Student: One arginine stands out on this target. It sits in a loop beside an otherwise largely greasy patch, and it is the only positively charged residue the binder touches there. The target is PTS sugar transporter subunit IIB from Naasia, and the binder is a nanobody.
Target sequence: MARVLIVCVAGVSGTFLARRIRALDAELQPVVVPLDSVPEEAAHCDAVLVAPQLAERLDSVRILVGEAPVGLLPPTAFGADGASAAVAQARELLAAASYRGTPIPETKE
Starting nanobody sequence: QVQLVESGGGLVQAGGSLRLSCAASGSIIGLLYMGWYRQAPGKQRELVAAILVNGIIRYADSVKGRFTLSRDNAKNTVYLQMNSLKPEDTAVYYCNVDADREYWGQGTQVTVSS

Here is the predicted structure of the unmutated complex.
Amino acid sequence: MARVLIVCVAGVSGTFLARRIRALDAELQPVVVPLDSVPEEAAHCDAVLVAPQLAERLDSVRILVGEAPVGLLPPTAFGADGASAAVAQARELLAAASYRGTPIPETKE
Amino acid sequence: QVQLVESGGGLVQAGGSLRLSCAASGSIIGLLYMGWYRQAPGKQRELVAAILVNGIIRYADSVKGRFTLSRDNAKNTVYLQMNSLKPEDTAVYYCNVDADREYWGQGTQVTVSS
Repeated sequence: MARVLIVCVAGVSGTFLARRIRALDAELQPVVVPLDSVPEEAAHCDAVLVAPQLAERLDSVRILVGEAPVGLLPPTAFGADGASAAVAQARELLAAASYRGTPIPETKE
Repeated sequence: QVQLVESGGGLVQAGGSLRLSCAASGSIIGLLYMGWYRQAPGKQRELVAAILVNGIIRYADSVKGRFTLSRDNAKNTVYLQMNSLKPEDTAVYYCNVDADREYWGQGTQVTVSS
């Protein structure tokens, strides 16, 4: 199972999204966290999804997380049909992380 | 309300050193990290170094081994020791405190001449 953080502003909507994600993909373990919990929770996560309300904080989340892949959820993710988009994005992030044995930052002269 | 006071920038020859400091005044609520970004002309602003509330320090790959970030917790002050400076380090350096909101310093110019 892959542990996926959902970084939200305080509120109930992240919990409902997490329930929908679990219902759509049993291999995903979504965990809803506020920003101030990210430093502790990120050490044990495989990917991070950031709620659209935190779009302006995305760089902050990347710093707090470090190496795990981070994506910004579209505003529609919290709508009636948004959980499938969130699952697709989580799967894309997890797939990219599996192949990150690749070196390369570009270091050409 | 938080105010950031930056110091330590300037002009230096390649291979030289500078030490930047940033003191945060006021009460920081919900601190996530403190650190430094930089922006060179025509480039996007980039992270240089950040120290997280849990003590983890992040560095940009381009500065690892040359720059050292440290924090004096008692004073809410961070220091960036910049050694082996290169012309590509030339930029405006911004202190950044990320907490209940983002706080930014006004920026200090660092110019590294060949």
How does the starting nanobody meet that arginine and its surroundings?

Tutor: The arginine is R57 of the target, numbering each chain sequentially as shown rather than by an antibody scheme. In the starting model, the binder's D98, in CDR3, forms a salt bridge with R57 and a hydrogen bond with the target's S60, while the backbone of the binder's A99 also hydrogen-bonds to R57. The greasy part belongs to other binder residues. L32 in CDR1 lies against the target's L35, D36 and L64; Y33 beside it covers S60, I63 and L64; L52 in CDR2 meets L64; and the framework residue L47 reaches I63. At the end of CDR2, the side chain of R58 hydrogen-bonds to the target's backbone at I63, L64 and V65, and also rests on G66. All of this comes from modelled structures, and so do the verdicts on binding: they are estimates that no experiment has tested.

Student: Take a design with two replacements, L to G at position 32 in CDR1 and N to T at position 54 in CDR2. Does this variant represent an improvement in binding to the target?

Tutor: No, a large predicted regression, so the parent sequence stays as it is. L32 had been covering the target's L35, D36 and L64, while N54 only grazed P39 and E40. The model finds no reliable placement for the variant, so there are no new contacts to compare. Glycine has no side chain to cover a greasy surface, which may account for much of the loss, but the two replacements were not separated.

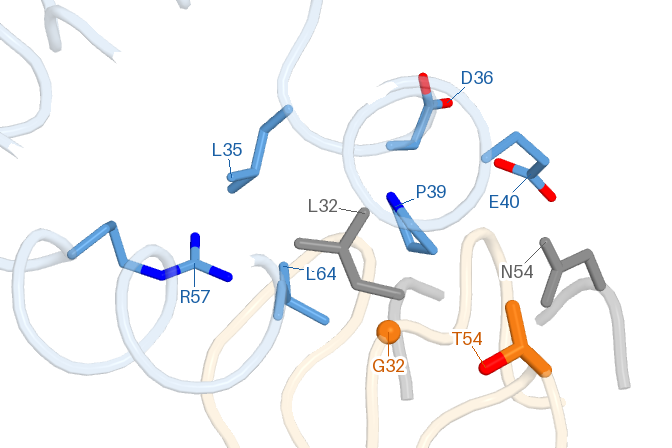
Close-up of L to G at position 32 and N to T at position 54, with the old side chains in gray, the new ones in orange and the target's L35, D36, P39, E40, R57 and L64 in blue. Throughout, dashed lines are the polar contacts of just the one model drawn; the text follows the consensus of the predictions, so the two can differ.

Student: Is R to K at position 58, at the end of CDR2, a gain-of-affinity substitution?

Tutor: No, it is predicted to reduce affinity sharply, and the parent sequence is kept. R58 had been hydrogen-bonding through its side chain to the backbone of the target's I63, L64 and V65, and lying against G66. With lysine, no dependable pose emerges. Both side chains are positively charged, so charge alone seems not to be enough; lysine has fewer groups for hydrogen bonding, and probably cannot replace the whole set.

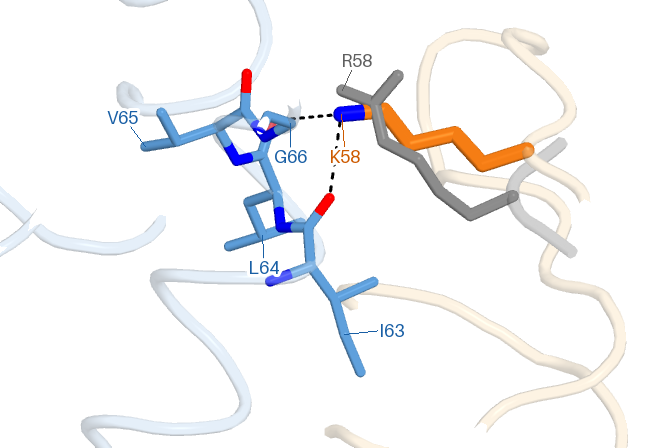
Close-up of R to K at position 58, with the target's I63, L64, V65 and G66.

Student: Choose one label for L to Y at position 52 in CDR2: beneficial, detrimental, or neutral.

Tutor: Detrimental, and strongly so in the prediction. The parent sequence does not change. L52 had been nestling against the target's L64, and the tyrosine variant has no trustworthy modelled pose. A likely reason is that tyrosine's ring is bulkier and more rigid than leucine's side chain, and its hydroxyl is polar.

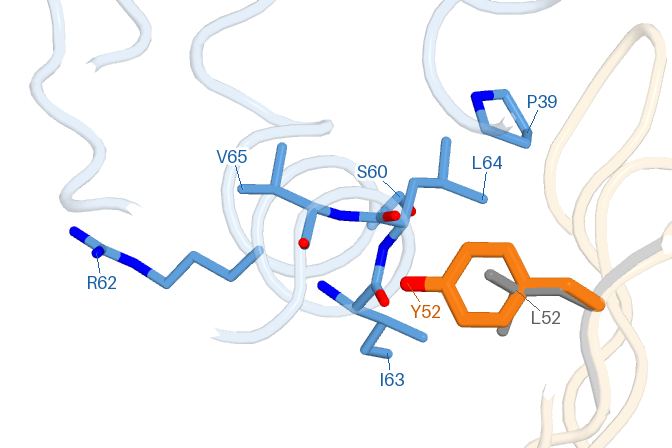
Close-up of L to Y at position 52, the variant laid onto the earlier design's pose, with the target's P39, S60, R62, I63, L64 and V65.

Student: Next, Y to L at position 33 in CDR1 together with D to H at position 98 in CDR3. Does this variant represent an improvement in binding to the target?

Tutor: No; predicted binding is neither better nor worse, and neither replacement is carried forward. L33 keeps the target's I63 and L64 but gives up S60. H98 loses the salt bridge with R57, yet keeps a hydrogen bond to S60 and lies against D59 as well. The binder's N54 also settles on P39. Gains and losses may simply offset each other, though the pair cannot be split into separate effects.

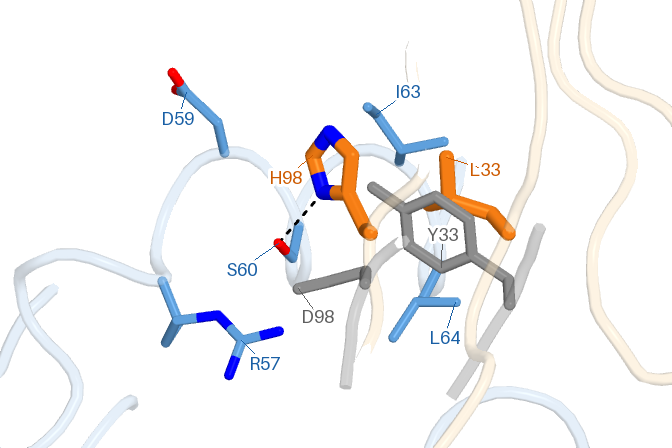
Close-up of Y to L at position 33 and D to H at position 98, with the target's R57, D59, S60, I63 and L64.

Student: Is V to L at position 53, in CDR2, a gain-of-affinity substitution?

Tutor: No, affinity is predicted to be about unchanged, and V53 stays. Valine had only brushed the target's P39, and L53 makes no steady contact at all. The modelled pose shifts, and the neighboring L52 now covers P39. That new contact may make up for the little that was lost.

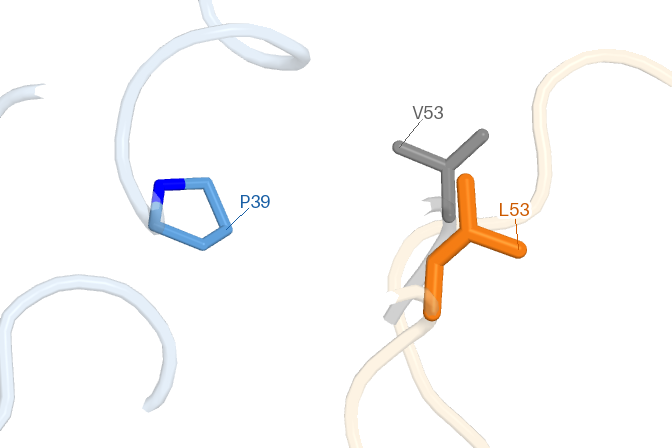
Close-up of V to L at position 53, with the target's P39.

Student: Choose one label for L to A at position 52 combined with V to I at position 53: beneficial, detrimental, or neutral.

Tutor: Detrimental, by a plain margin in the prediction, so the parent sequence keeps both original residues. L52 had held the target's L64, while V53 had only skimmed P39. The model gives no firm placement for the double variant. Alanine is much smaller than leucine and would probably leave L64 poorly covered, but this design alone cannot say how much each replacement contributes.

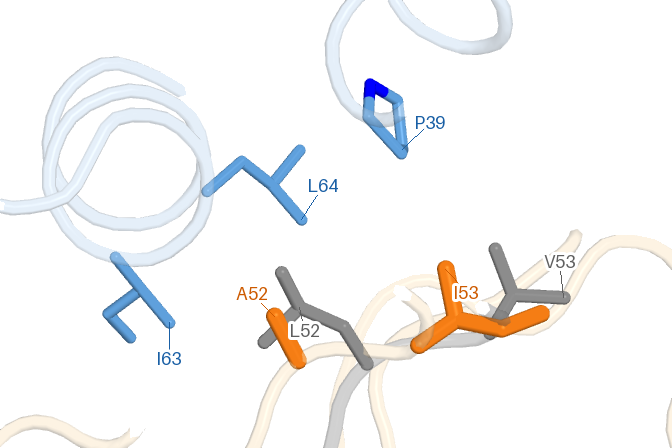
Close-up of L to A at position 52 and V to I at position 53, with the target's P39, I63 and L64.

Student: Does the L to V variant at position 32, in CDR1, represent an improvement in binding to the target?

Tutor: No, a large predicted regression, and L32 remains. The leucine had covered the target's L35, D36 and L64; with valine, the model no longer settles on a believable pose. Valine is just as greasy but shorter, which suggests that this spot depends on the reach of the side chain as well as its oiliness.

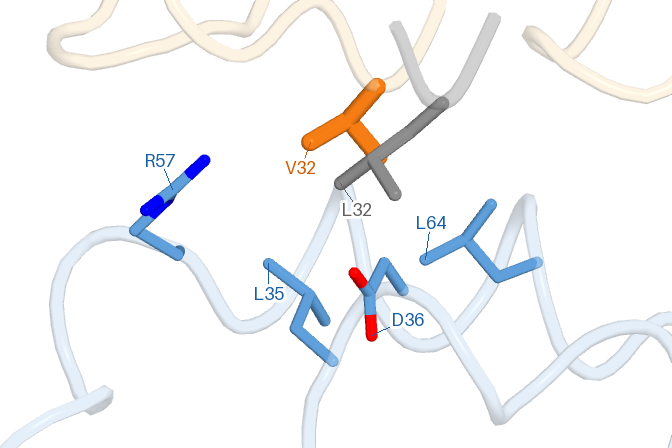
Close-up of L to V at position 32, with the target's L35, D36, R57 and L64.

Student: Is D to Y at position 98, in CDR3, a gain-of-affinity substitution?

Tutor: No, affinity is predicted to stay about the same, and D98 is retained. The aspartate's salt bridge with the target's R57 and its hydrogen bond to S60 both disappear. In their place, Y98 lies against those same two residues, and the binder's L52 picks up P39. Broad contact from the aromatic ring may compensate for the lost charge pairing.

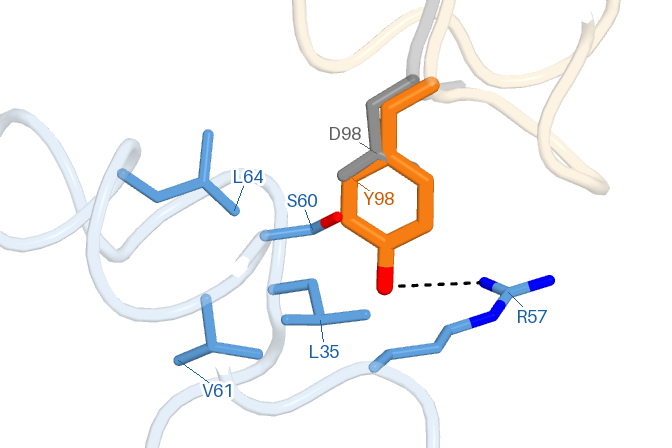
Close-up of D to Y at position 98, with the target's L35, R57, S60, V61 and L64.

Student: Choose one label for the CDR1 pair L to Y at position 32 and Y to W at position 33: beneficial, detrimental, or neutral.

Tutor: Detrimental, with a large predicted loss; neither replacement is kept. Before, L32 touched the target's L35, D36 and L64, and Y33 touched S60, I63 and L64. The variant yields no reliable pose. Two larger aromatic side chains next to each other may be too bulky for this surface, but the design does not show which one matters more.

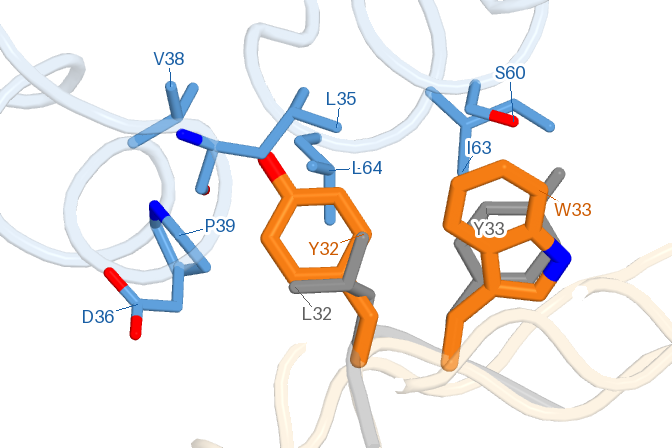
Close-up of L to Y at position 32 and Y to W at position 33, the variant laid onto the earlier design's pose, with the target's L35, D36, V38, P39, S60, I63 and L64.

Student: Does the N to D variant at position 54, in CDR2, represent an improvement in binding to the target?

Tutor: No, a large predicted regression, so N54 stays. This is striking for a residue that only grazed the target's P39 and E40. The variant has no dependable modelled placement. Aspartate is close to asparagine in size but negatively charged, so repulsion from the target's acidic E40 is a plausible cause.

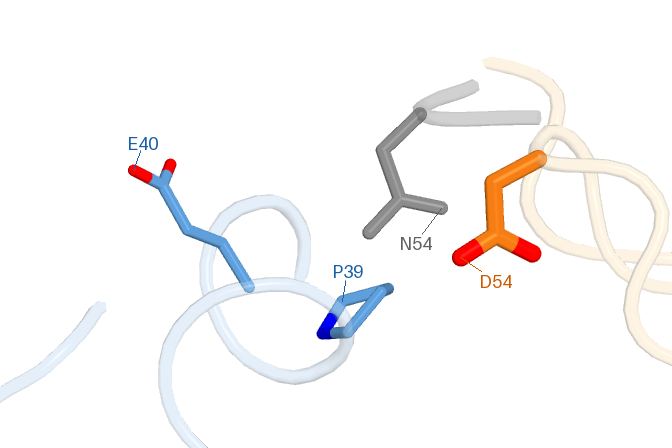
Close-up of N to D at position 54, with the target's P39 and E40.

Student: Is the pair I to T at position 29 in CDR1 and V to I at position 53 in CDR2 a gain-of-affinity substitution?

Tutor: Yes, affinity is predicted to improve, and both replacements join the parent sequence. Position 29 has no steady contact with the target before or after. At position 53, valine had only skimmed P39, whereas I53 lies against D36, and the neighboring L52 now covers P39 as well as L64. Isoleucine's extra length may help it reach the target, but the two replacements were never tested apart, so the credit stays shared.

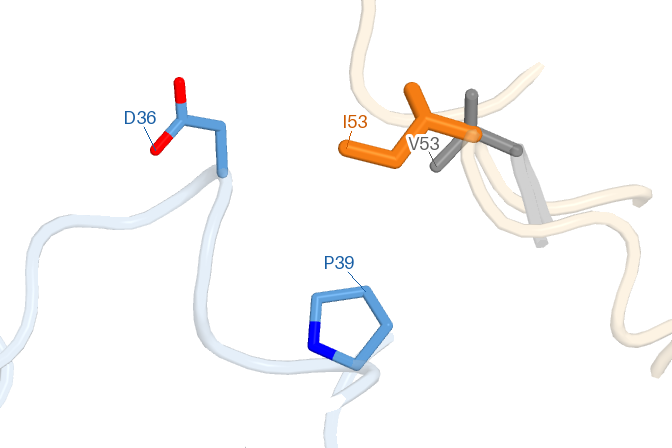
Close-up of V to I at position 53, with the target's D36 and P39.

Student: Choose one label for L to P at position 32, in CDR1: beneficial, detrimental, or neutral.

Tutor: Detrimental, and severely so in the prediction; the parent sequence keeps L32. The leucine's contacts with the target's L35, D36 and L64 have no modelled counterpart, because the variant lacks a convincing pose. Proline is compact and rigid, so it probably can neither fill leucine's place nor let the loop keep its shape.

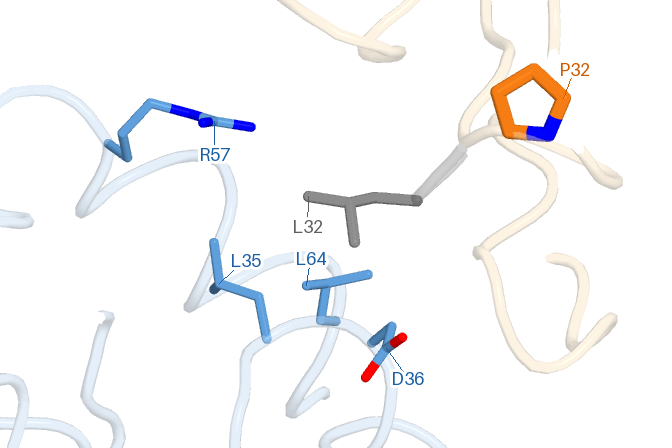
Close-up of L to P at position 32, the variant laid onto the earlier design's pose, with the target's L35, D36, R57 and L64.

Student: Does a variant with Y to L at position 33 and D to N at position 98 represent an improvement in binding to the target?

Tutor: No; predicted binding is neither better nor worse, and both original residues remain. In the current parent sequence, Y33 touches the target's S60 and I63; L33 keeps only I63. N98 cannot form the salt bridge, but it hydrogen-bonds to both R57 and S60, and the binder's R58 adds contact with I63. Those contacts may balance what is lost, though the pair hides the individual effects.

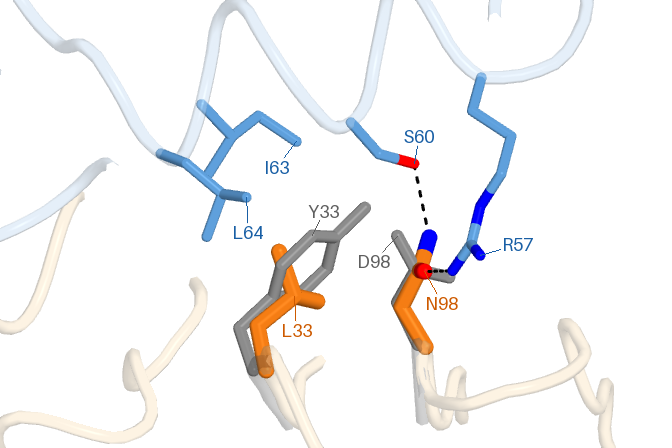
Close-up of Y to L at position 33 and D to N at position 98, with the target's R57, S60, I63 and L64.

Student: Is D to E at position 100, in CDR3, a gain-of-affinity substitution?

Tutor: No, affinity is predicted to be about unchanged, and D100 stays. Both the aspartate and the glutamate only just reach the target's R57. The negative charge is the same and the side chain is merely a little longer, so a small effect is unsurprising.

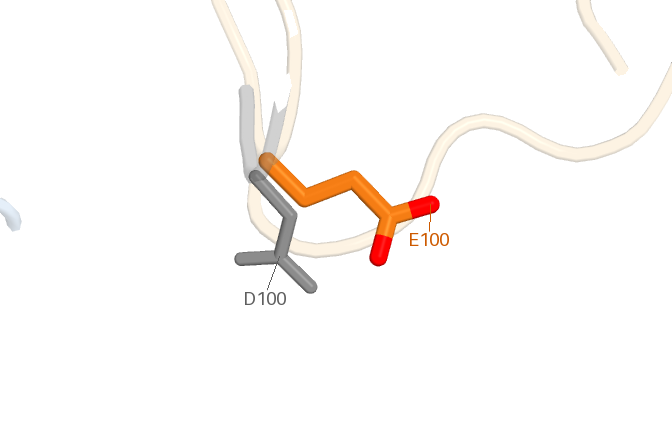
Close-up of D to E at position 100, with no target residue close enough to be drawn.

Student: Choose one label for Y to F at position 33, in CDR1: beneficial, detrimental, or neutral.

Tutor: Beneficial, by a plain margin in the prediction, and F33 enters the parent sequence. Tyrosine had covered the target's S60 and I63; phenylalanine keeps both and adds L64. It retains the aromatic ring but drops the polar hydroxyl, which probably suits a surface made largely of I63 and L64.

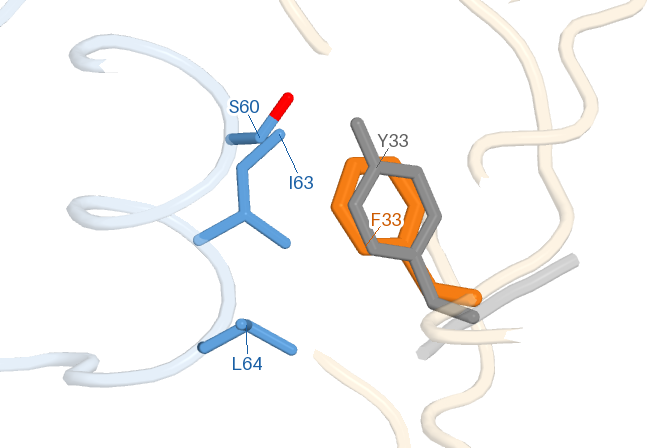
Close-up of Y to F at position 33, with the target's S60, I63 and L64.

Student: Does the F to K variant at that same position, 33, represent an improvement in binding to the target?

Tutor: No; predicted binding is neither better nor worse, so F33 stays. K33 still lies along the target's S60, I63 and L64, and the binder's R58 gains contact with I63. Lysine carries a charge, but its long carbon chain may cover the greasy surface well enough to offset that.

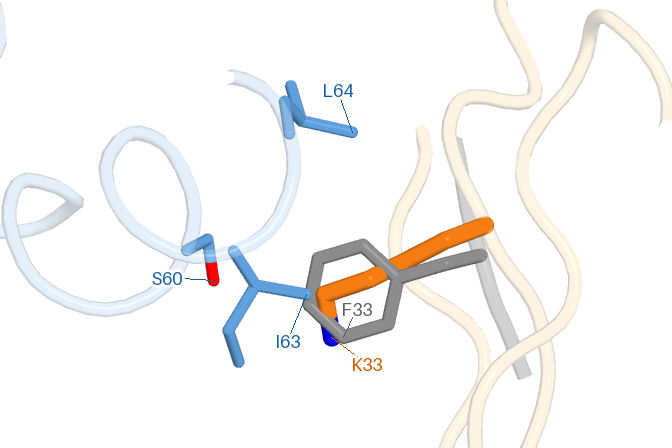
Close-up of F to K at position 33, with the target's S60, I63 and L64.

Student: Is L to F at position 52, in CDR2, a gain-of-affinity substitution?

Tutor: No, it is predicted to reduce affinity sharply, and L52 is kept. The leucine now lies against both P39 and L64 of the target, and no reliable pose is found with phenylalanine. Since phenylalanine is fully greasy, lack of oiliness is not the problem; the size and stiffness of its ring are likelier causes.

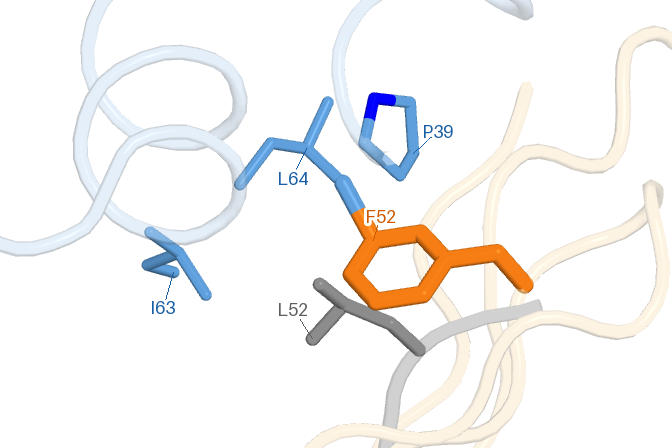
Close-up of L to F at position 52, with the target's P39, I63 and L64.

Student: Choose one label for D to T at position 98, in CDR3: beneficial, detrimental, or neutral.

Tutor: Beneficial, by a plain margin in the prediction, and T98 joins the parent sequence. Yet the aspartate's salt bridge with the target's R57 and its hydrogen bond to S60 are both gone, and threonine only skims those residues. The contacts do not explain the gain. They suggest only that the salt bridge is not essential in these models.

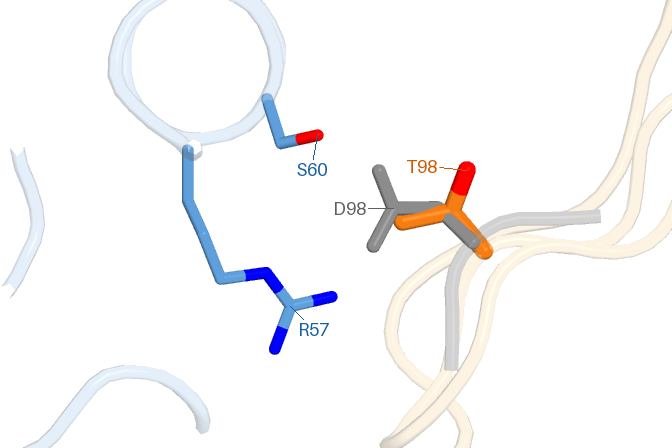
Close-up of D to T at position 98, with the target's R57 and S60.

Student: L to Y at position 52 comes up again, now in the updated parent sequence. Does this variant represent an improvement in binding to the target?

Tutor: No, a large predicted regression once more, and L52 remains. The leucine's contacts with the target's P39 and L64 are not replaced by any trustworthy pose. The replacements gathered since the earlier attempt do not make room for tyrosine, which fits the idea that a bulky ring is poorly suited here.

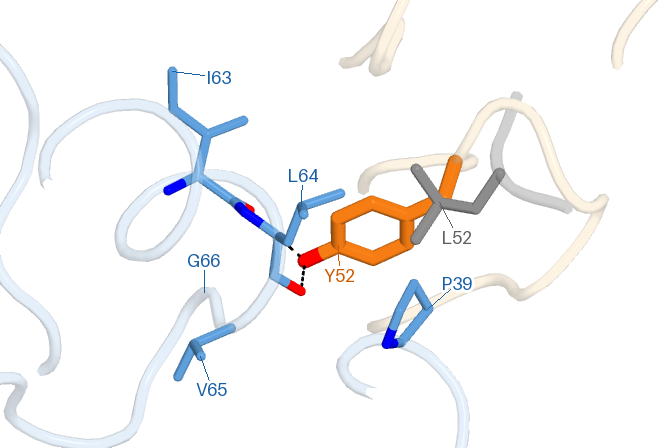
Close-up of L to Y at position 52, with the target's P39, I63, L64, V65 and G66.

Student: Which sequence comes out best overall, and what does it carry?

Tutor: The best is the parent sequence as it now stands, with I29T, Y33F, V53I and D98T. It is predicted to bind far better than the starting nanobody, and confidence in its modelled interface is moderate.
Final nanobody sequence: QVQLVESGGGLVQAGGSLRLSCAASGSITGLLFMGWYRQAPGKQRELVAAILINGIIRYADSVKGRFTLSRDNAKNTVYLQMNSLKPEDTAVYYCNVTADREYWGQGTQVTVSS

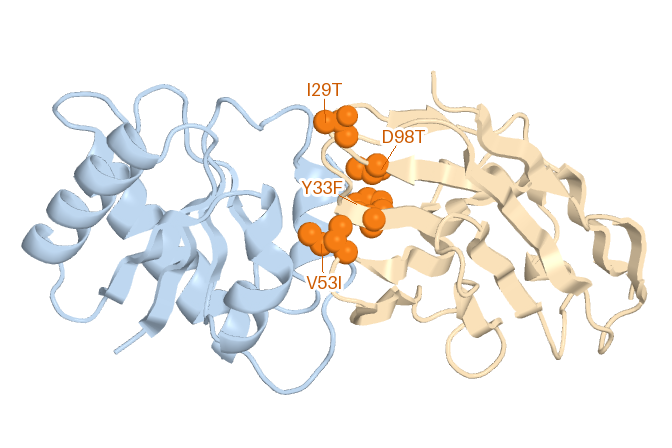
The whole final complex, with the target in pale blue, the binder in pale orange and the side chains that differ from the start as orange spheres.

Student: So what does this target want from a binder?

Tutor: The predictions favor leucine at positions 32 and 52, where it covers L35, D36 and L64, and P39 and L64, respectively. At 32, valine and proline each fail alone, and glycine and tyrosine fail in pairs. At 52, avoid phenylalanine and tyrosine; alanine also looks poor, though it was tried only in a pair.

At position 33, a greasy aromatic side chain, phenylalanine, is favored over S60, I63 and L64. Lysine is predicted to do about as well, so the spot is fairly tolerant, but tryptophan appeared only in a failed pair. At 58, keep arginine for its hydrogen bonds to the target's backbone; lysine is not a substitute.

At 54, keep asparagine and avoid a negative charge near E40. At 53, isoleucine is favored, with the doubt that its gain came alongside the change at 29. At 98, threonine is favored for reasons the contacts don't reveal, and a charge facing R57 seems unnecessary. L47 and the backbone contact of A99 also persist in the final model, but neither position was varied, so their importance remains open.